# Tuning a nanobody loop against a UPF0235 protein

The target is DK306_000402, a UPF0235 family protein from the Terrabacteria group, or possibly one domain of it.

Target sequence: MLNTDHDAAAVRIRVRLLPRARGDAIVGRDDSTGESVLRVRVAAPPLDGRANAALVKRLSKALGAARRDVVVVQGERQRDKLVEVRGLSEEELRRRLASD

The site combines a strand running from A10 to R14, a neighbouring patch around R29, S36, V37 and L38, and a helix carrying E90, L93, R94, L97 and A98. The binder is a 122-residue nanobody, numbered sequentially along its chain rather than by an antibody scheme.

Starting nanobody: QVQLQESGGGLVQAGGSLRLSCAASGNTFSIYYSGWYRQAPGKERELVAGIKSSGSTNYADSVKGRFTISRDNAKNTVYLQMNSLKPEDTAVYYCAVIVISSLFPFITTIYWGQGTQVTVSS

A model of the two together, with the target as the first chain:
């Protein structure tokens, strides 16, 4: 993953994925468990990576990022996931999520 | 927004000790987690030791009992005391910190240091 000049920073989103929903949407922030998560619903079932692919697609759209730059890095088989977004600063990611 | 400066690496004989330091500067207010990772040639980067802002620590099985992570909050510095070093510990050691966004706490940023070489000769 890392190259010789090694990226100095990586920006990540804690996500709670809600599959089998009516549609794909970024629902909002949820702080109920003491750790803040971004709730995202997708219509896709949680089978064979389909929900994760739908999550990546929906976040890529909201962020204006290529899908290859939106990567589930932790929790692939769990509803709570860590998603890394490449090519955006924390400030830019925050701004784009706020305007979606 | 956070800069990390590692120090303390070098060449040491098997059985010896080294202490690595990672000084953080910049906007360090929201550091949630600090850790040491290592990468040997041809291998993936692996976690060595971490410490949460709560003070909770975790260690890779291969270093338990030999390595100790600690933190000096006044200096924004994290240390890795490495005792009983083995040739298998030879790697580039990277400091990393995780910062939580104050406005959108579900967003985090991981910052990496440049790495410091540790070489353990037999």
């Amino acid at each position: 993953m890392l190259n010789t000049d090694h990226d100095a920073a990586a920006v990540r989103i804690r996500v709670r994925l809600l599959p089998r929903a009516r549609g794909d949407a970024i629902v909002g922030r949820d702080d109920s468990t003491g750790e803040s998560v971004l709730r995202v619903r997708v219509a896709a079932p949680p089978l064979d990576g389909r929900a994760n692919a739908a999550l990546v697609k929906r976040l890529s759209k909201a962020l204006g990022a290529a899908r290859r730059d939106v990567v589930v890095v932790q929790g692939e088989r769990q509803r709570d996931k860590l998603v890394e977004v490449r090519g955006l600063s924390e400030e830019e990611l925050r701004r784009r999520l706020a305007s979606d | 927004q956070v800069q990390l400066q590692e120090s303390g690496g070098g060449l040491v004989q098997a059985g010896g000790s080294l202490r690595l330091s990672c000084a953080a500067s910049g906007n360090t207010f929201s550091i949630y987690y600090s850790g040491w990772y290592r990468q040997a040639p041809g291998k993936e980067r692996e976690l060595v030791a971490g410490i949460k802002s709560s003070g909770s620590t975790n260690y890779a099985d291969s270093v338990k009992g030999r390595f100790t992570i600690s933190r000096d909050n006044a200096k924004n510095t994290v240390y890795l005391q490495m005792n009983s070093l083995k040739p298998e510990d030879t790697a580039v050691y990277y400091c990393a910190v995780i910062v939580i966004s104050s406005l959108f706490p579900f967003i985090t940023t991981i910052y990496w240091g440049q790495g410091t070489q540790v070489t353990v000769s037999s």

Most contact comes from the nanobody's CDR3 loop, where F106, T108 and I110 form backbone hydrogen bonds with the target strand. All structures and binding effects here are computed, not measured, and may be mistaken. Each round makes several replacements in the parent, the best design so far.

## Round 1

Q: Is F106->G + T108->E + I110->M + Y111->F likely to strengthen binding?

A: No, it probably weakens it greatly, and no reliable pose emerges. In the parent, F106 nestles among target I13, R29, S36, V37, L38 and L97. Glycine has no side chain to fill that space, a plausible cost, though the replacements along the paired strand may contribute too.

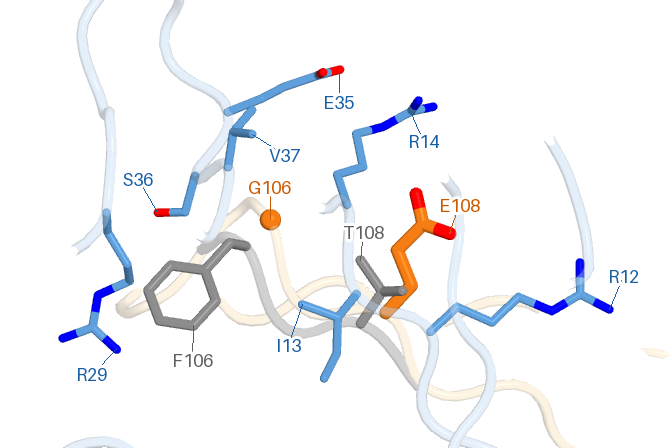
F106->G and T108->E near target R12, R14 and V37, with old side chains gray, new ones orange and target residues blue. Dashes in these pictures mark polar contacts in a single prediction; a bond that most other predictions lack is treated as absent in the text.

## Round 2

Q: If the binder carried I107->L + T109->K + Y111->H, would its binding get stronger?

A: No, it is predicted to weaken sharply, with no dependable placement. The parent's I107 rests against target L93 and R94, while T109 grazes V11 and E90. Leucine's different branching or lysine's length might fit poorly there.

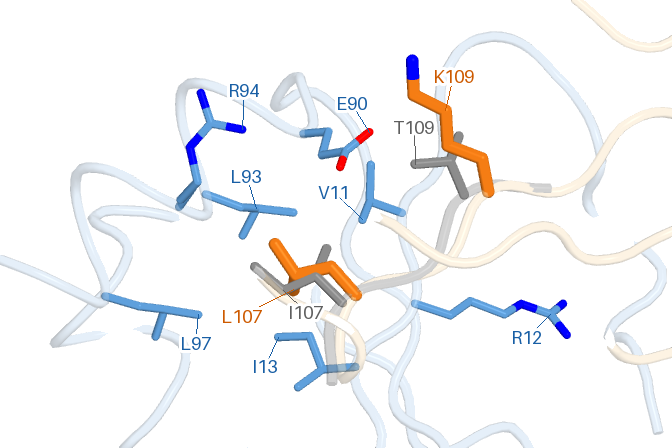
I107->L and T109->K near target V11, E90, L93 and R94.

## Round 3

Q: If Y32->F + S101->Q + F106->M + T109->L went in, would the complex be more or less stable?

A: Much less stable, by prediction, and the pose is uncertain. Binder S101 originally hydrogen-bonds to target E90, and Y32 only brushes E35. Glutamine needs more room than serine, and flexible methionine may substitute poorly for F106's flat ring.

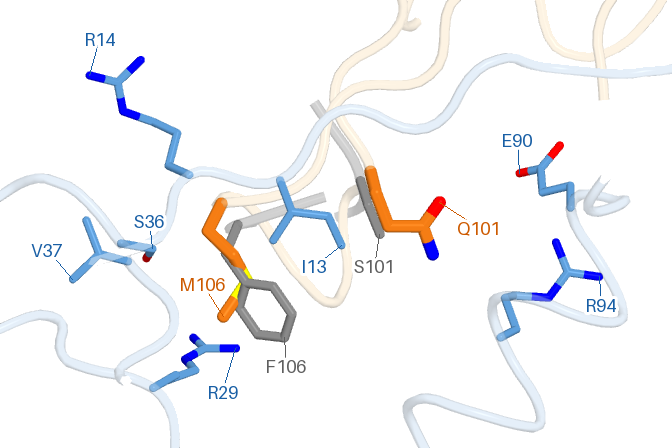
F106->M and S101->Q near target R29, V37 and E90.

## Round 4

Q: What does P105->S + I110->W + Y111->L do to complex formation?

A: It is predicted to be strongly disfavoured, leaving no trustworthy pose. The parent's P105 leans on target R29 and S36, I110 on R12, and Y111 on A9. Losing proline could loosen the loop, while tryptophan could crowd the strand.

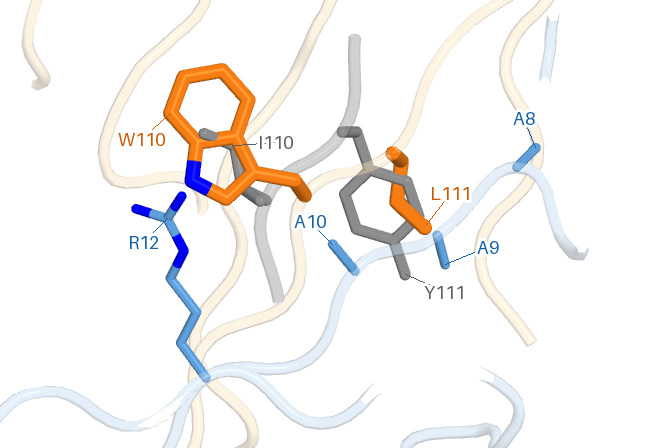
I110->W and Y111->L near target A9, A10 and R12.

## Round 5

Q: Is F104->E + P105->T + T108->D + T109->W likely to tighten the interaction?

A: No, it probably becomes far weaker, and the binder cannot be placed reliably. Glutamate removes the ring that F104 lays against target R94 and A98. Aspartate at 108 might suit nearby arginines, but it is a poor strand former.

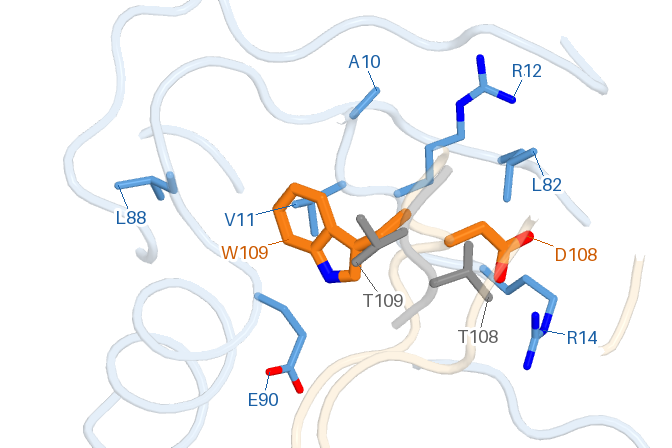
T108->D and T109->W, laid onto the parent's pose, near target V11, R12 and R14.

## Round 6

Q: If the binder carried Y32->D + I98->V + I110->E, would it hold the target more tightly?

A: Yes, binding is predicted to get stronger, and this becomes the parent. D32, in CDR1, trades a glancing contact with target E35 for a salt bridge to R14. E110 keeps the backbone bond to A10 and turns packing against R12 into a salt bridge.

Position 98 makes no lasting contact either way, and binder W112 loses its backbone bond to target A8. Matching the strand's arginines with acids probably explains the gain, though neither acid is tested alone.

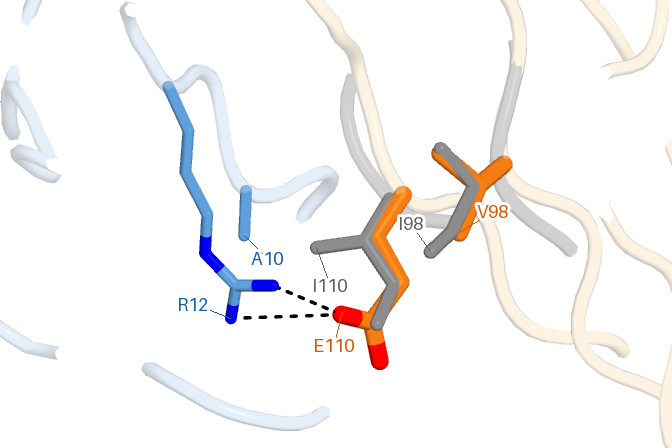
I110->E and I98->V, with target A10 and R12.

## Round 7

Q: With S101->T + L103->V + T108->V, would the complex be more or less stable?

A: Less stable, the prediction says. T101 keeps the hydrogen bond to target E90, and V108 keeps its backbone pairing while adding packing on R12. However, position 103 loses its backbone bond to R29, and binder F106 leaves target L97, suggesting a less well seated loop tip.

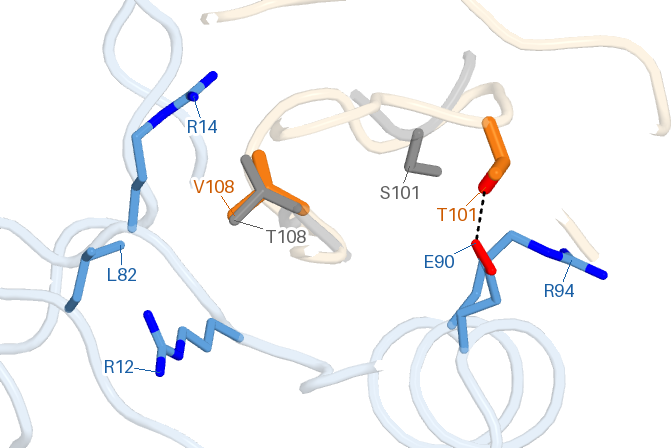
T108->V and S101->T near target R12, R14 and E90.

## Round 8

Q: How does S101->P + F106->Y + T108->V + E110->D affect complex formation?

A: It is predicted to be disfavoured. The pose shifts, bringing several binder residues against target L2. Y106 lacks phenylalanine's contacts with I13, S36 and L97, and P101 cannot hydrogen-bond to E90. The shorter D110 still bridges to R12 but loses its backbone pairing with A10. Binder D32 also parts from R14, so the new contacts apparently fail to compensate.

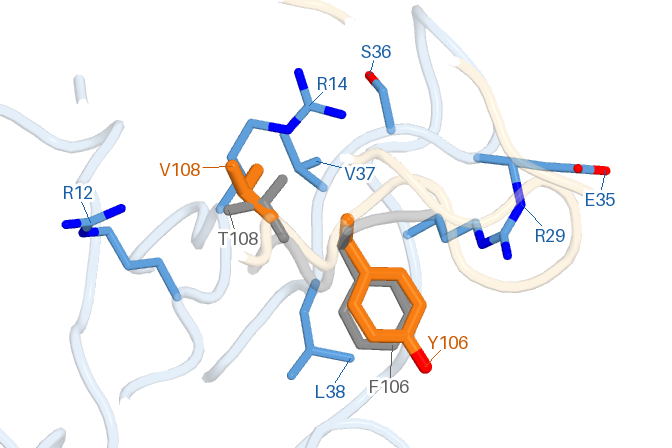
F106->Y and T108->V near target R14, R29, V37 and L38.

## Round 9

Q: Is I107->V + T109->S + Y111->I likely to strengthen binding?

A: No, it probably weakens it. Each side chain shrinks: V107 keeps target L93 but loses R94, S109 remains marginal, and I111 only skims A9. Binder D32's salt bridge to R14 also disappears. Thinner packing may be part of the cost.

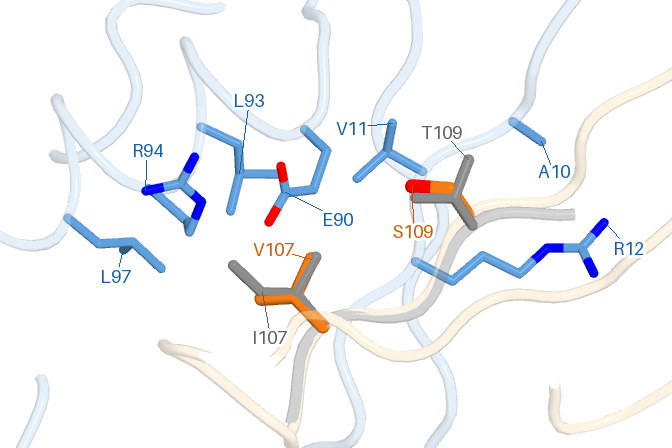
I107->V and T109->S near target V11, L93 and R94.

## Round 10

Q: If the binder carried D32->T + I107->M + T109->I, would its grip get stronger?

A: No, it is expected to weaken considerably. Neutral T32 gives up the salt bridge to target R14. M107 exchanges R94 for V11, and I109 now presses on V11 and E90. The extra hydrophobic contact does not appear to repay what is lost.

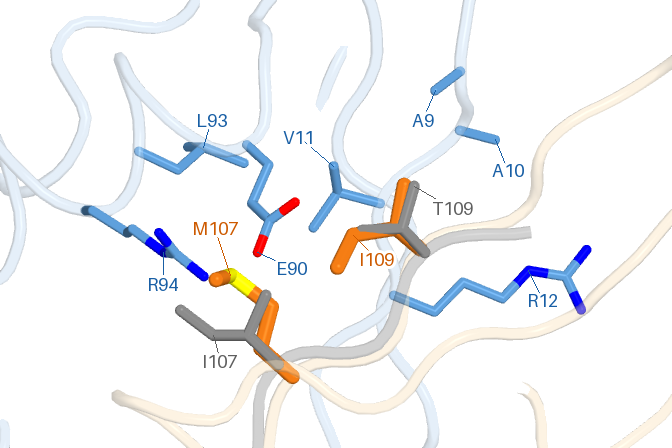
I107->M and T109->I near target V11, E90 and L93.

## Round 11

Q: If S101->T + L103->M + P105->W + F106->H went in, would the complex gain or lose stability?

A: It is predicted to lose a great deal, with no credible pose. Histidine brings polarity where F106 meets target V37, L38 and L97, and tryptophan replaces compact P105 beside R29. Either could unsettle the loop tip.

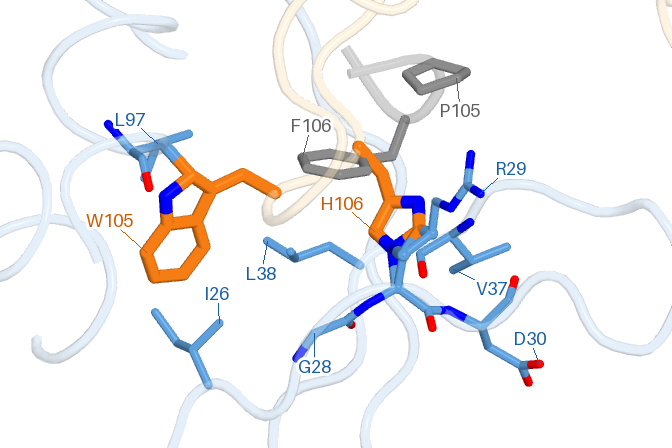
F106->H and P105->W near target R29, V37, L38 and L97.

## Round 12

Q: What happens to complex formation with S101->R + L103->Y + P105->Y + T108->Y?

A: It is predicted to be heavily disfavoured, and the pose is unresolved. The parent's residues here contact target E90, R29, S36 and R12. Every replacement is bulkier, so crowding is plausible, even though arginine could in principle pair with E90.

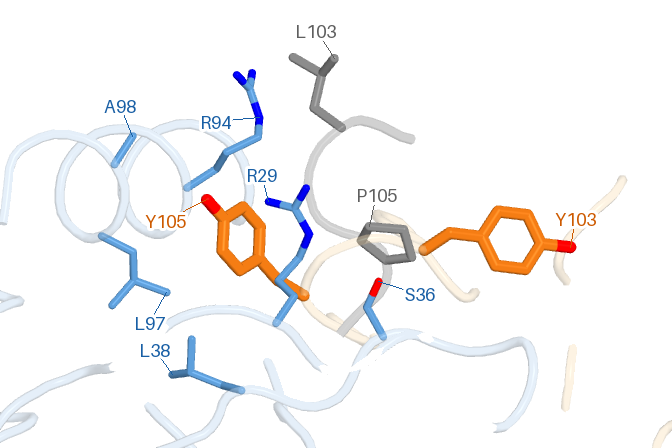
P105->Y and L103->Y near target R29, S36 and R94.

## Round 13

Q: Is S101->G + L103->V + Y111->R likely to improve affinity?

A: No, it probably lowers it. G101 loses the hydrogen bond and packing with target E90, although binder I107 picks up contact there. V103 meets R94 but drops the backbone bond to R29, and R111 scarcely reaches A9. The losses seem to outweigh the gains.

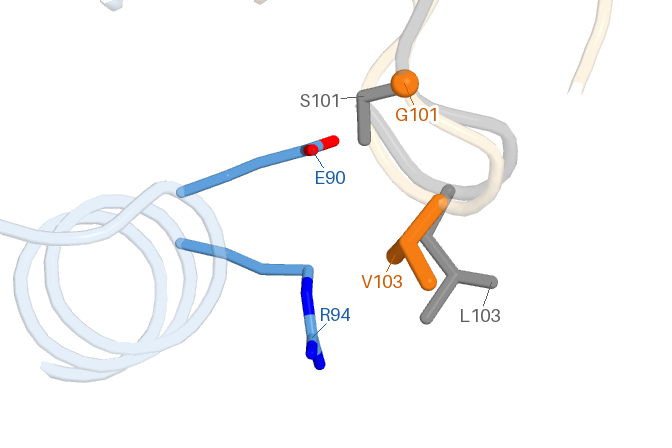
L103->V and S101->G near target E90 and R94.

## Round 14

Q: If the binder carried T57->I + I100->L + S101->A + S102->E, would its binding get stronger?

A: Yes, it is predicted to get stronger, making this the new parent. A101 gives up the hydrogen bond to target E90 but packs against both E90 and R94, so that bond looks dispensable. E102 just reaches R94, where its negative charge may help. L100 still only grazes R14, and position 57 stays off the target.

Binder I107 takes over target L97 from F106, which also leaves I13, and T108 gains packing on R14. A closer fit against the helix is one possible explanation, but no single replacement can be credited.

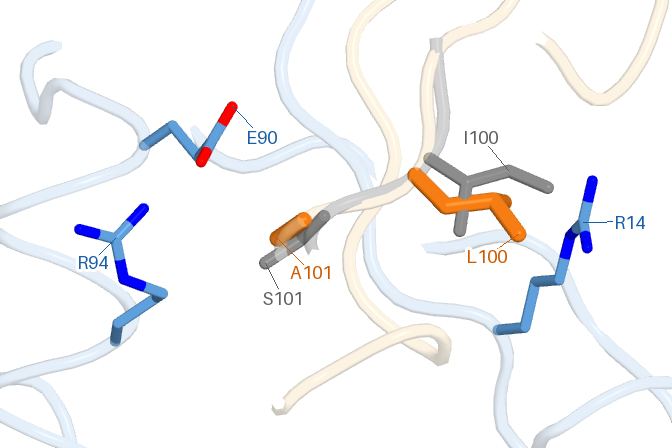
S101->A and I100->L near target R14, E90 and R94.

## Round 15

Q: With F104->R + F106->Y + T108->N, would the complex be more or less stable?

A: Far less stable, by prediction, without a convincing pose. Arginine puts positive charge where F104 lies against target R94, which could cause repulsion. Tyrosine adds a hydroxyl near V37 and L38, and asparagine favours strands less than threonine does.

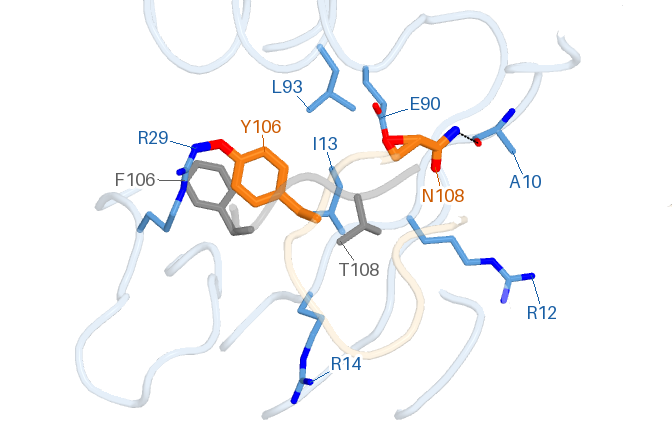
F106->Y and T108->N near target R12, R14 and R29.

## Round 16

Q: How does complex formation respond to F104->V + I107->E + T108->K + T109->A?

A: It is predicted to be strongly disfavoured, and the placement is unreliable. In the parent's pose, E107 would push charge against target L93 and L97, while K108 would sit near positive R12 and R14. Both look chemically mismatched.

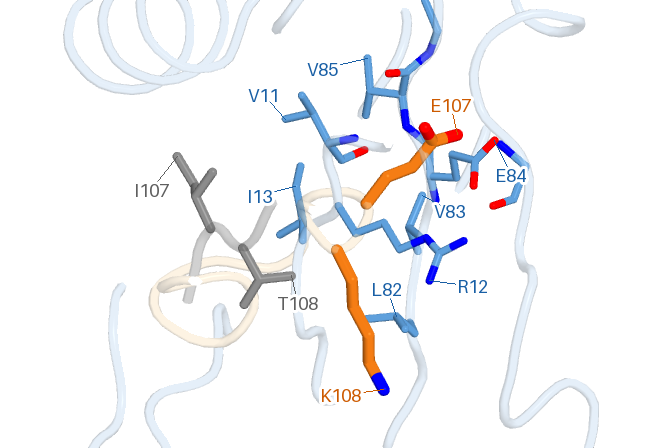
I107->E and T108->K, laid onto the parent's pose, with target V11, R12 and L82.

## Round 17

Q: Is A101->Y + L103->I + P105->I + T109->V likely to strengthen binding?

A: No, it probably weakens it substantially. Y101 keeps target E90 but loses R94. I103 forfeits the backbone bond to R29, and I105 moves from R29 toward E35. Binder F106 and I107 lose S36 and L97 respectively. V109 gains packing on V11 and E90, but the loop tip seems dislodged.

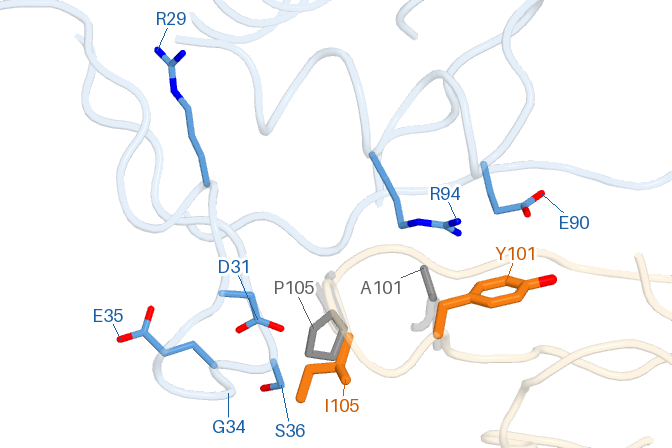
P105->I and A101->Y near target R29, E35, S36 and E90.

## Round 18

Q: If the binder carried F104->N + I107->V + E110->I, would it bind more strongly?

A: No, binding is expected to weaken sharply, and no firm pose is found. Isoleucine cannot maintain E110's salt bridge to target R12. Polar N104 and shorter V107 also offer less hydrophobic surface to the helix, possibly compounding the loss.

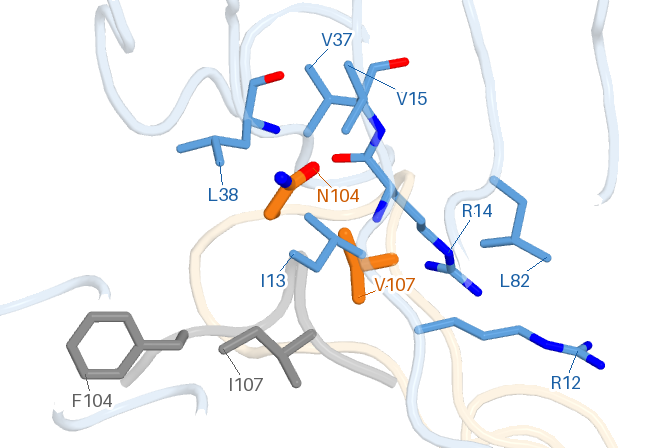
I107->V and F104->N, laid onto the parent's pose, with target R12, R14 and L38.

## Round 19

Q: If A101->G + L103->I + F104->L went in, would the complex be more or less stable?

A: About equally stable, by prediction, so the parent stays. G101 barely meets target E90, and L104 keeps R94 but loses A98. I103 preserves the backbone bond to R29 and adds packing on R94. Binder F106 regains I13 and L97, while I107 swaps L97 for E90. These changes seem to balance.

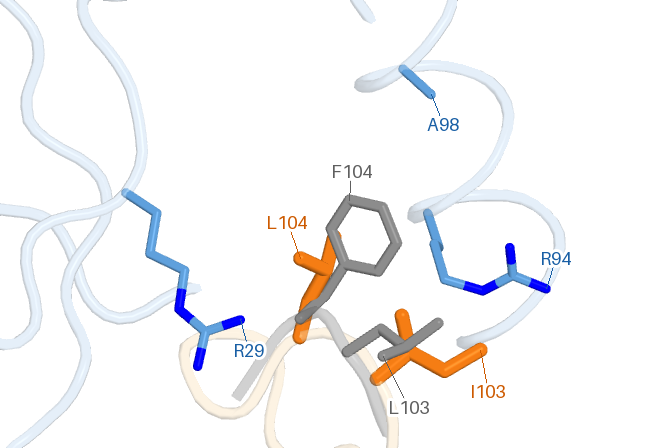
F104->L and L103->I near target R29, R94 and A98.

## What this target wants

The best design comes from round 14 and carries Y32->D + T57->I + I98->V + I100->L + S101->A + S102->E + I110->E. It is predicted to bind far better than the start, with moderate confidence in the modelled interface.

Final nanobody: QVQLQESGGGLVQAGGSLRLSCAASGNTFSIDYSGWYRQAPGKERELVAGIKSSGSINYADSVKGRFTISRDNAKNTVYLQMNSLKPEDTAVYYCAVVVLAELFPFITTEYWGQGTQVTVSS

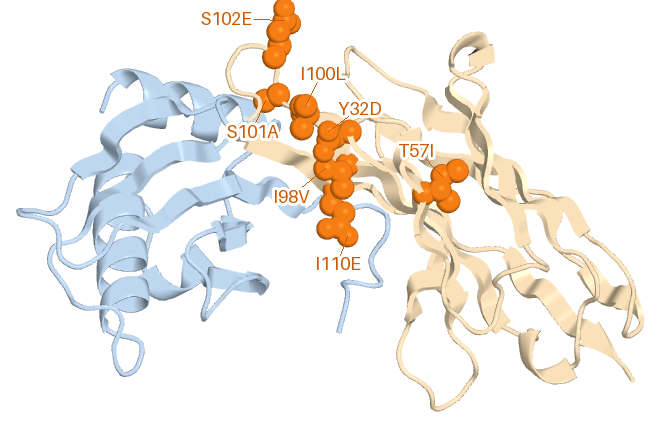
The final complex, with the target pale blue, the binder pale orange and side chains that differ from the start as orange spheres.

Because replacements always come in groups, the preferences at individual positions are inferences. The predictions favour a CDR3 that pairs through binder positions 106, 108 and 110 with target R14, R12 and A10. Acids complement that strand, with binder D32 reaching R14 and E110 reaching R12.

At the binder's loop tip, they favour P105 beside target R29 and S36, F106 against V37 and L38, and I107 against L93, R94 and L97. Position 104 suits a sizeable hydrophobic residue, phenylalanine or perhaps leucine, over R94. Position 103 does best with leucine or isoleucine when its backbone still bonds to R29, and 101 suits a small residue such as alanine.

The predictions argue against charged or polar groups at binder positions 104, 106 and 107, and against bulk at 101 and 105. Threonine at 108 and 109 and tyrosine at 111 also look worth keeping, since every variant that replaces them is predicted to bind less well.